# Pairing charges and covering apolar ground on an autoinducer 2-degrading protein

How does a small protein fit a surface where charged side chains, which favor water, sit beside apolar ones, which favor burial? That is the problem posed by this site on an autoinducer 2-degrading protein from Hyphomicrobiales, approached here with a 90-residue minibinder. Every structure is computed, and every effect reflects how a predicted interface is rated, with nothing measured.

Target sequence: MFVQFVTINVKPGFADQFEKAFRINFEGTRKEPGNLRFDVLRSQDEPNRYTIYEVFRDEDAFQAHKQSEHYAECVRLIDPIIVLPRPKQYFDAVMIDLAGTEN

Starting binder: MKIIEEYLEKLKNGEDVEEEALKLYEELKPKFGPAPYYANEDALIEALLKSKSEGEILYQILYFFLSESGGDQEKFRKFLEEFIEKKEEQ

Structure prediction before any mutation:
Amino acid sequence: MFVQFVTINVKPGFADQFEKAFRINFEGTRKEPGNLRFDVLRSQDEPNRYTIYEVFRDEDAFQAHKQSEHYAECVRLIDPIIVLPRPKQYFDAVMIDLAGTEN
Amino acid sequence: MKIIEEYLEKLKNGEDVEEEALKLYEELKPKFGPAPYYANEDALIEALLKSKSEGEILYQILYFFLSESGGDQEKFRKFLEEFIEKKEEQ
Repeated sequence: MFVQFVTINVKPGFADQFEKAFRINFEGTRKEPGNLRFDVLRSQDEPNRYTIYEVFRDEDAFQAHKQSEHYAECVRLIDPIIVLPRPKQYFDAVMIDLAGTEN
Repeated sequence: MKIIEEYLEKLKNGEDVEEEALKLYEELKPKFGPAPYYANEDALIEALLKSKSEGEILYQILYFFLSESGGDQEKFRKFLEEFIEKKEEQ
């Protein structure tokens, strides 16, 4: 499994625009055969900070995701409204609940 | 390019270059932004090798560091080593 958390800080006033852009990526990613989880979370303490929790079958599935049109469109739309950097953290899957993703 | 080699030397010495990279990125963004999308590192490196603009090359490398790598110093160092190696092969 390939497991990633991405932190994205959005410029003040652009949270709704960011979420619209990420809906494109979310809906497209759900259709990818190699995607096991794609969760978009907003911090309660910092409402312009988002965490994206991503699980893919393997590295090749993640690379296919990065080459998708929905990924490219999302990146293009968010580029003017986010604050860099976009920190990424990688994990080994110790225990991941996938029961809901099979339904 | 002198500034790219300076970044690589700092990274090899374990220095954190994020703050200076962000400052320089923000300086360059009005001139060259938005960054073109590239799906993978090989495609980006190929585009940079064909570019005649040192400013555009630097801007794209900083965008890779801050956005695609997520500010990862080791990924940035490895990317710079590959870019310099391939540029010298031309």

Each variant alters the current lead, initially the starting design, and is compared with it. All changes are in the binder.

## Variant 1: E18P, K29E, P34A

What happens when helix 2 gains a proline and reverses a charge, while a loop loses a proline?

Result: The variant ranks lower, with no reliable pose. Binder E18 had rested on target P85, while binder K29 and P34 grazed target D79. Proline may disrupt the helix, and glutamate may repel that aspartate.

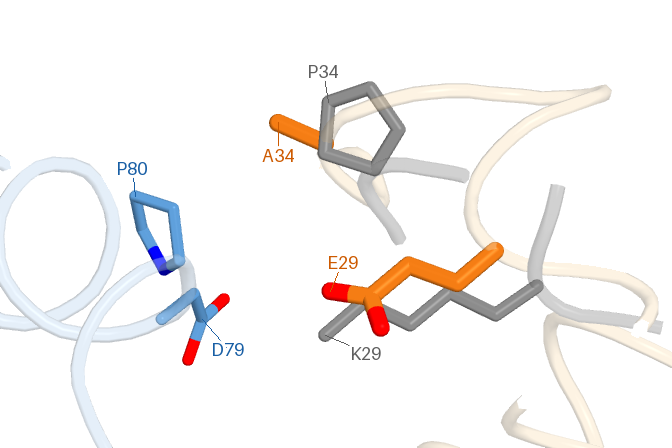
K29E and P34A near target D79 and P80, with old side chains gray, new ones orange and target residues blue. Throughout, dashed lines are the polar contacts of just the one model drawn; the discussion ignores those that don't recur across predictions.

## Variant 2: E68R, G70S

How does arginine fare at the end of helix 4, with serine in the following loop?

Result: The pair ranks far worse and cannot be placed confidently. Binder E68 had formed salt bridges with target K66 and R86, so arginine probably brings repulsion. Serine may also crowd target P85 through K88.

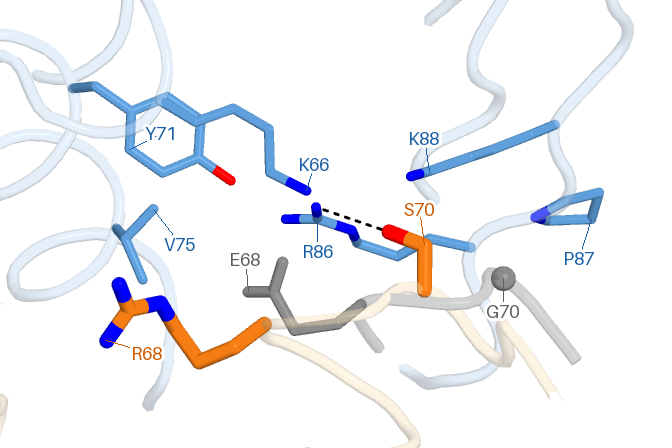
E68R and G70S with target K66, R86, P87 and K88.

## Variant 3: Y37F, L66F, G71A

What comes of two phenylalanines and a loop alanine?

Result: These changes are expected to hurt greatly, and the binding mode becomes uncertain. Phenylalanine lacks the hydroxyl available to binder Y37, which had hydrogen-bonded to the backbone of target K66. Binder L66 and G71 both lay by target P85, where extra bulk may fit poorly.

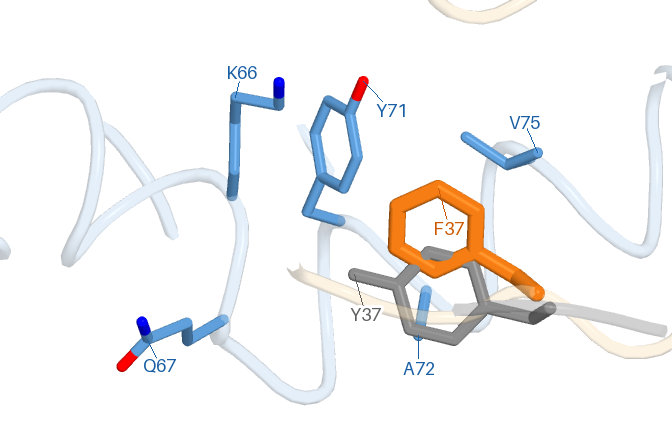
Y37F with target K66, Q67 and Y71.

## Variant 4: Y37N, G70W

What if one loop position shrinks and another grows?

Result: The design ranks worse, without a dependable pose. Asparagine probably cannot reproduce binder Y37's packing against target Y71, and tryptophan needs far more room than glycine.

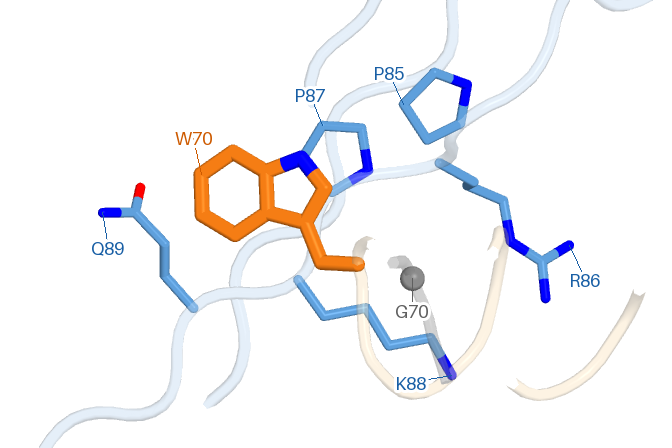
G70W beside target P85 through Q89.

## Variant 5: L22Q, F83E

How do polar replacements fare in helices 2 and 5?

Result: They rank lower, leaving the placement unclear. Binder L22 only brushed target L84, and binder F83 had no lasting contact. The contacts explain little; the binder's own core may suffer.

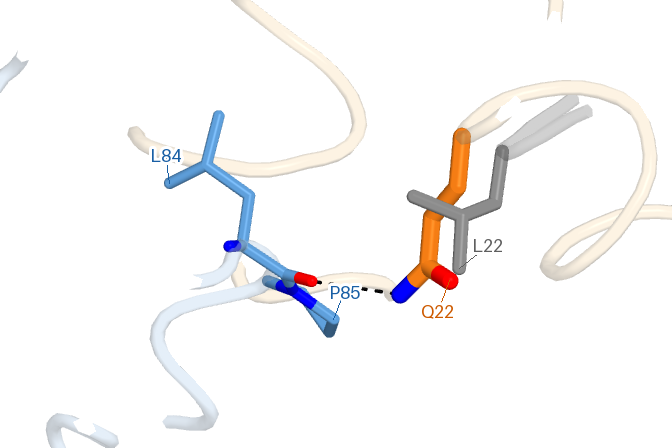
L22Q near target L84 and P85.

## Variant 6: P34D, Y37M, L66W

What follows from aspartate and methionine in a loop, plus tryptophan in helix 4?

Result: The variant ranks much lower, and no trustworthy pose emerges. Binder D34 could repel target D79, methionine lacks tyrosine's ring and hydroxyl, and tryptophan may overfill the space by target L84 and P85.

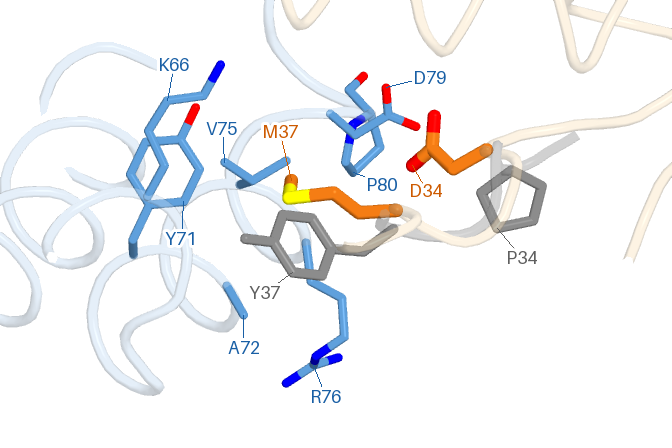
Y37M and P34D, laid onto the earlier pose, with target K66, Y71 and D79.

## Variant 7: E18Y, Y37H, L66K

How does the binder respond to tyrosine, histidine and lysine at these positions?

Result: This set is expected to hurt badly, and docking is unresolved. Lysine would put charge against apolar target L84 and P85, while histidine may fall short of the target K66 backbone. The part played by E18Y is unknown.

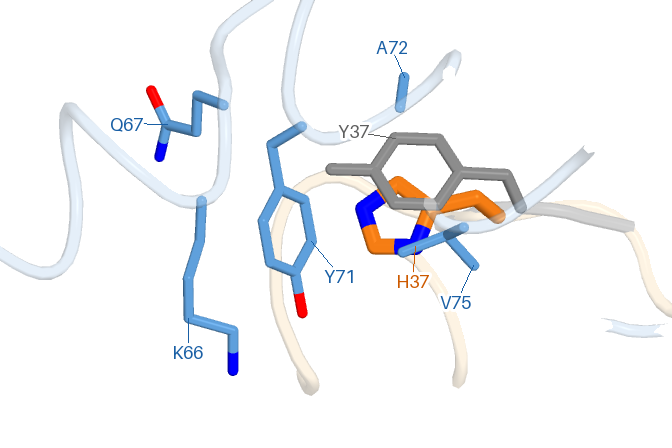
Y37H, laid onto the earlier pose, with target K66 and Y71.

## Variant 8: L22V, A39P, Y63K

What do a smaller helix 2 residue, a loop proline and a helix 4 lysine bring?

Result: The variant ranks higher and becomes the current lead. Where binder Y63 skimmed target V75 and D79, lysine forms a salt bridge with D79. Binder P39 keeps alanine's packing on target Q67 and may stiffen the loop, while binder V22 lightly meets target L84 and P85. Binder E68 gains a hydrogen bond to target Y71.

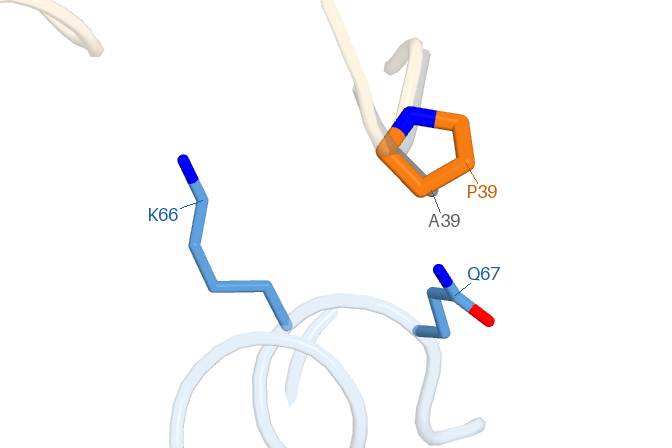
A39P with target K66 and Q67.

## Variant 9: K63L, L66A

What happens with leucine and alanine in helix 4?

Result: The pair ranks far lower. The salt bridge to target D79 disappears, and binder L63 merely grazes target L84. Binder A66 retains its contact with target L84 and P85 and its backbone hydrogen bond to target R86, but presumably buries less surface.

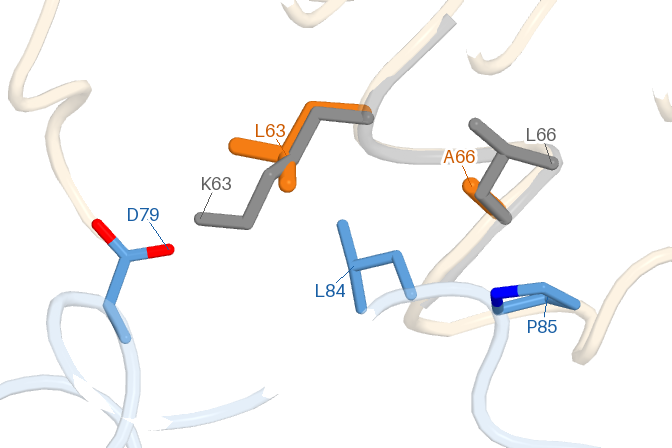
L66A and K63L with target D79, L84 and P85.

## Variant 10: K29Y, P39A, E68K

How do tyrosine, a restored alanine and a charge reversal combine?

Result: They are expected to hurt severely, with no convincing pose. Binder E68 now pairs with target K66, R86 and K88, all of which would likely repel lysine. Losing binder K29's hydrogen bond to the target D79 backbone, or the loop proline, may contribute.

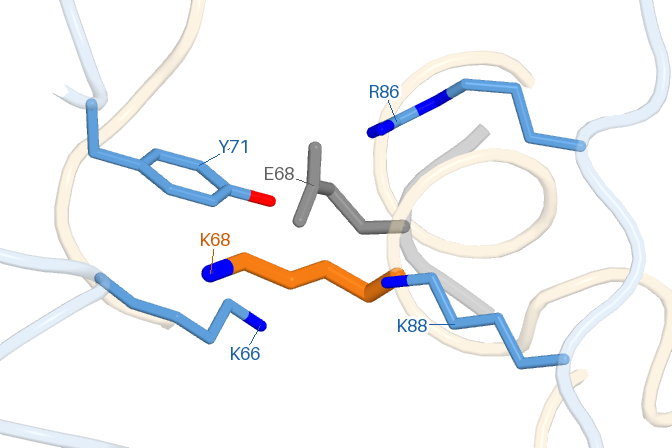
E68K, laid onto the earlier pose, with target K66, Y71, R86 and K88.

## Variant 11: P39A, K63Y

What if these two positions return to their starting residues?

Result: The design ranks worse. Binder A39 still meets target Q67, but the target D79 salt bridge goes, as do binder E68's links to target Y71 and K88. Proline, lysine or both therefore seem to matter.

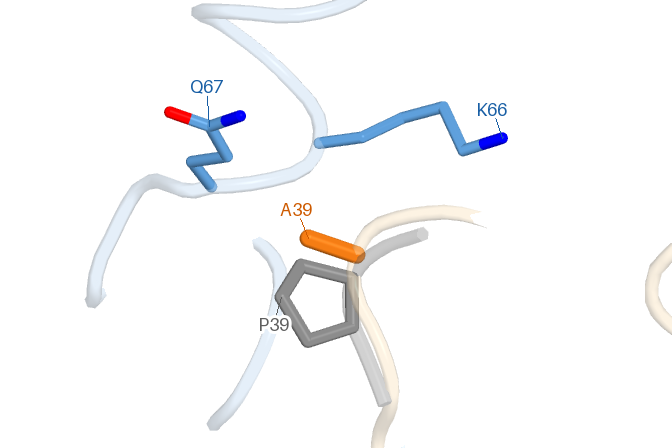
P39A with target K66 and Q67.

## Variant 12: Y25F, S51I, K52D

What comes of removing a helix 2 hydroxyl and altering two loop residues?

Result: The variant ranks better and takes over as the current lead. Binder F25 lies against target L84 as tyrosine did, and a wholly apolar ring may suit that neighbor. Binder positions 51 and 52 make no persistent target contact before or after, so the contacts leave the gain unexplained.

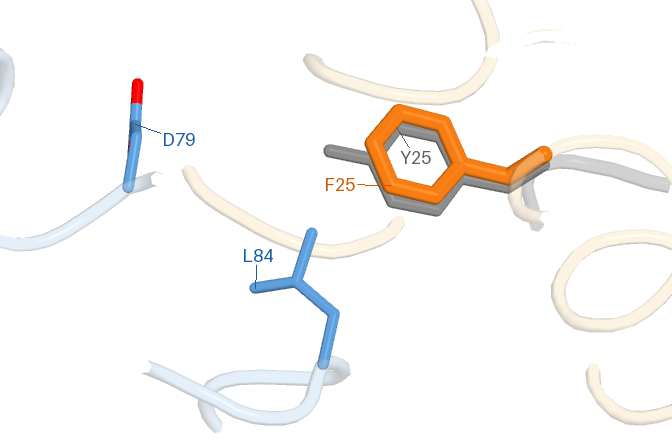
Y25F with target D79 and L84.

## Variant 13: Y38F, L44F

How do phenylalanines fare in a loop and helix 3?

Result: They rank lower. Neither binder position engages the target steadily in either form, so any cause is probably indirect, perhaps altered internal packing.

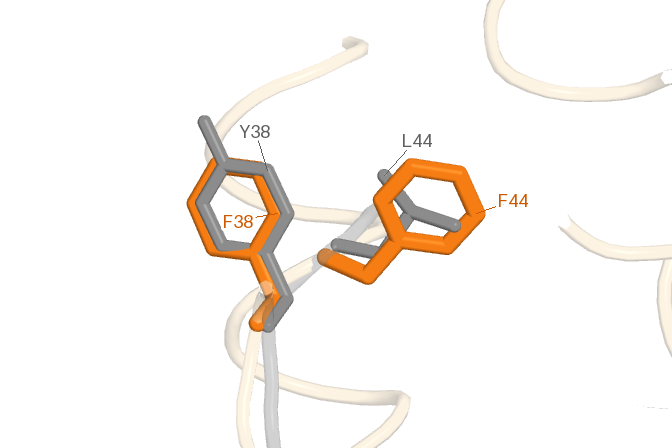
Y38F and L44F, with no target residue close enough to draw.

## Variant 14: V22M, K29Y, E68W

What do methionine and two aromatic residues do?

Result: The variant ranks far worse and lacks a credible pose. Tryptophan cannot replace binder E68's salt bridges, suggesting that avoiding positive charge there is insufficient. The effects of binder M22, by target L84, and binder Y29 cannot be separated.

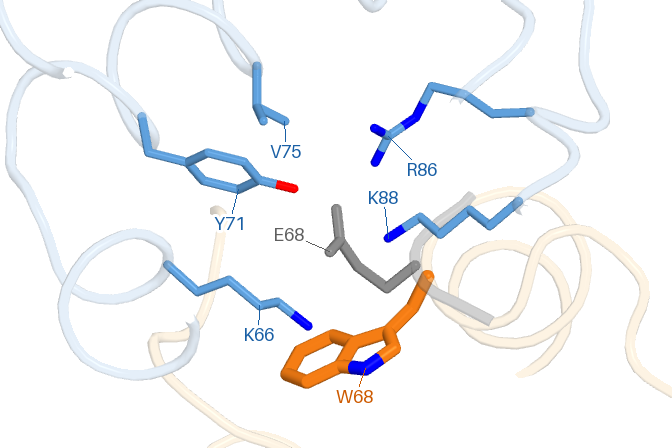
E68W, laid onto the earlier pose, with target K66, Y71, R86 and K88.

## Variant 15: E18G, K29I

What happens when helix 2 sheds two charges?

Result: The pair is expected to help, giving a new current lead. Isoleucine removes binder K29's positive charge from beside target K11, plausibly easing repulsion. Binder G18 gives up the packing on target P85, and neither new residue holds a target contact. Binder P39 gains a backbone hydrogen bond to target K66, while binder S67 loses its hydrogen bond to target R86.

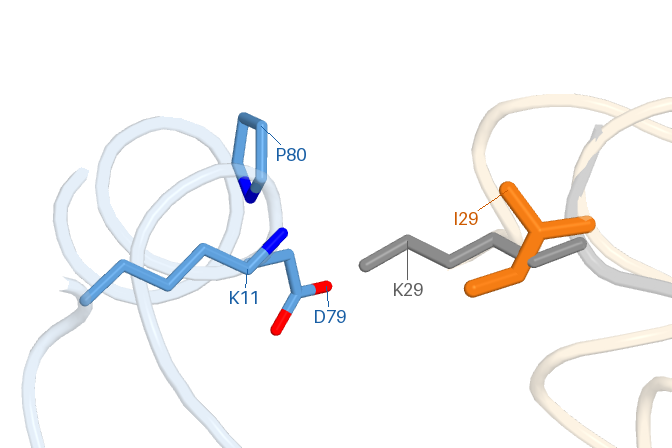
K29I with target K11, D79 and P80.

## Variant 16: A35F, K63R

How does arginine compare with lysine, alongside a larger loop residue?

Result: The design ranks much worse. Binder R63 only brushes target D79, losing lysine's salt bridge and its packing on target L84. Binder F35 loses alanine's faint contact with target D79. Binder S67 regains its bond to target R86, but binder Y37 and P39 lose theirs to target K66. Either change could be responsible.

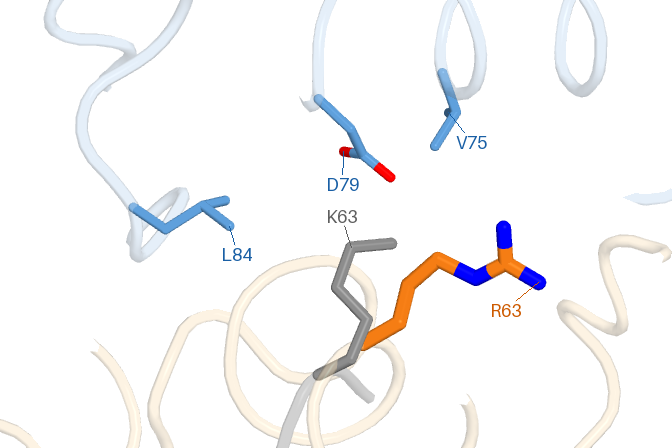
K63R with target V75, D79 and L84.

## What this target wants from a binder

The best design is variant 15, carrying E18G, L22V, Y25F, K29I, A39P, S51I, K52D and Y63K. It ranks far higher than the start, and its predicted interface is confident.

Final binder: MKIIEEYLEKLKNGEDVGEEAVKLFEELIPKFGPAPYYPNEDALIEALLKIDSEGEILYQILKFFLSESGGDQEKFRKFLEEFIEKKEEQ

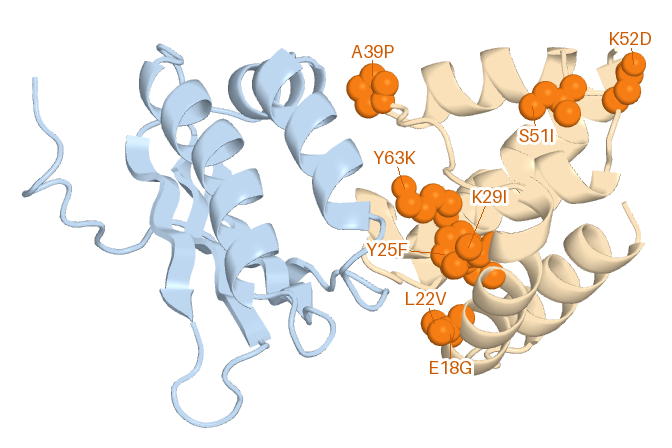
The final complex, with the target pale blue, the binder pale orange and changed side chains as orange spheres.

The predictions favor complementary charges: glutamate at binder 68 among target K66, R86 and K88, and lysine at binder 63 against target D79. They favor apolar cover for target L84 from binder F25 and L66, with L66 also meeting target P85 and pairing its backbone with target R86.

In the binder's loop, Y37 lies on target Y71, A72 and V75, P39 meets target Q67, and both hydrogen-bond to target K66. Binder K75 hydrogen-bonds to target Y90, though that position is never varied.

The predictions disfavor variants that replace binder Y37, K63, L66 or E68, or enlarge binder G70 or G71. Positive charge near target K11 may also be worth avoiding. Because changes always come in groups, these preferences are inferences from recurring patterns and modelled contacts.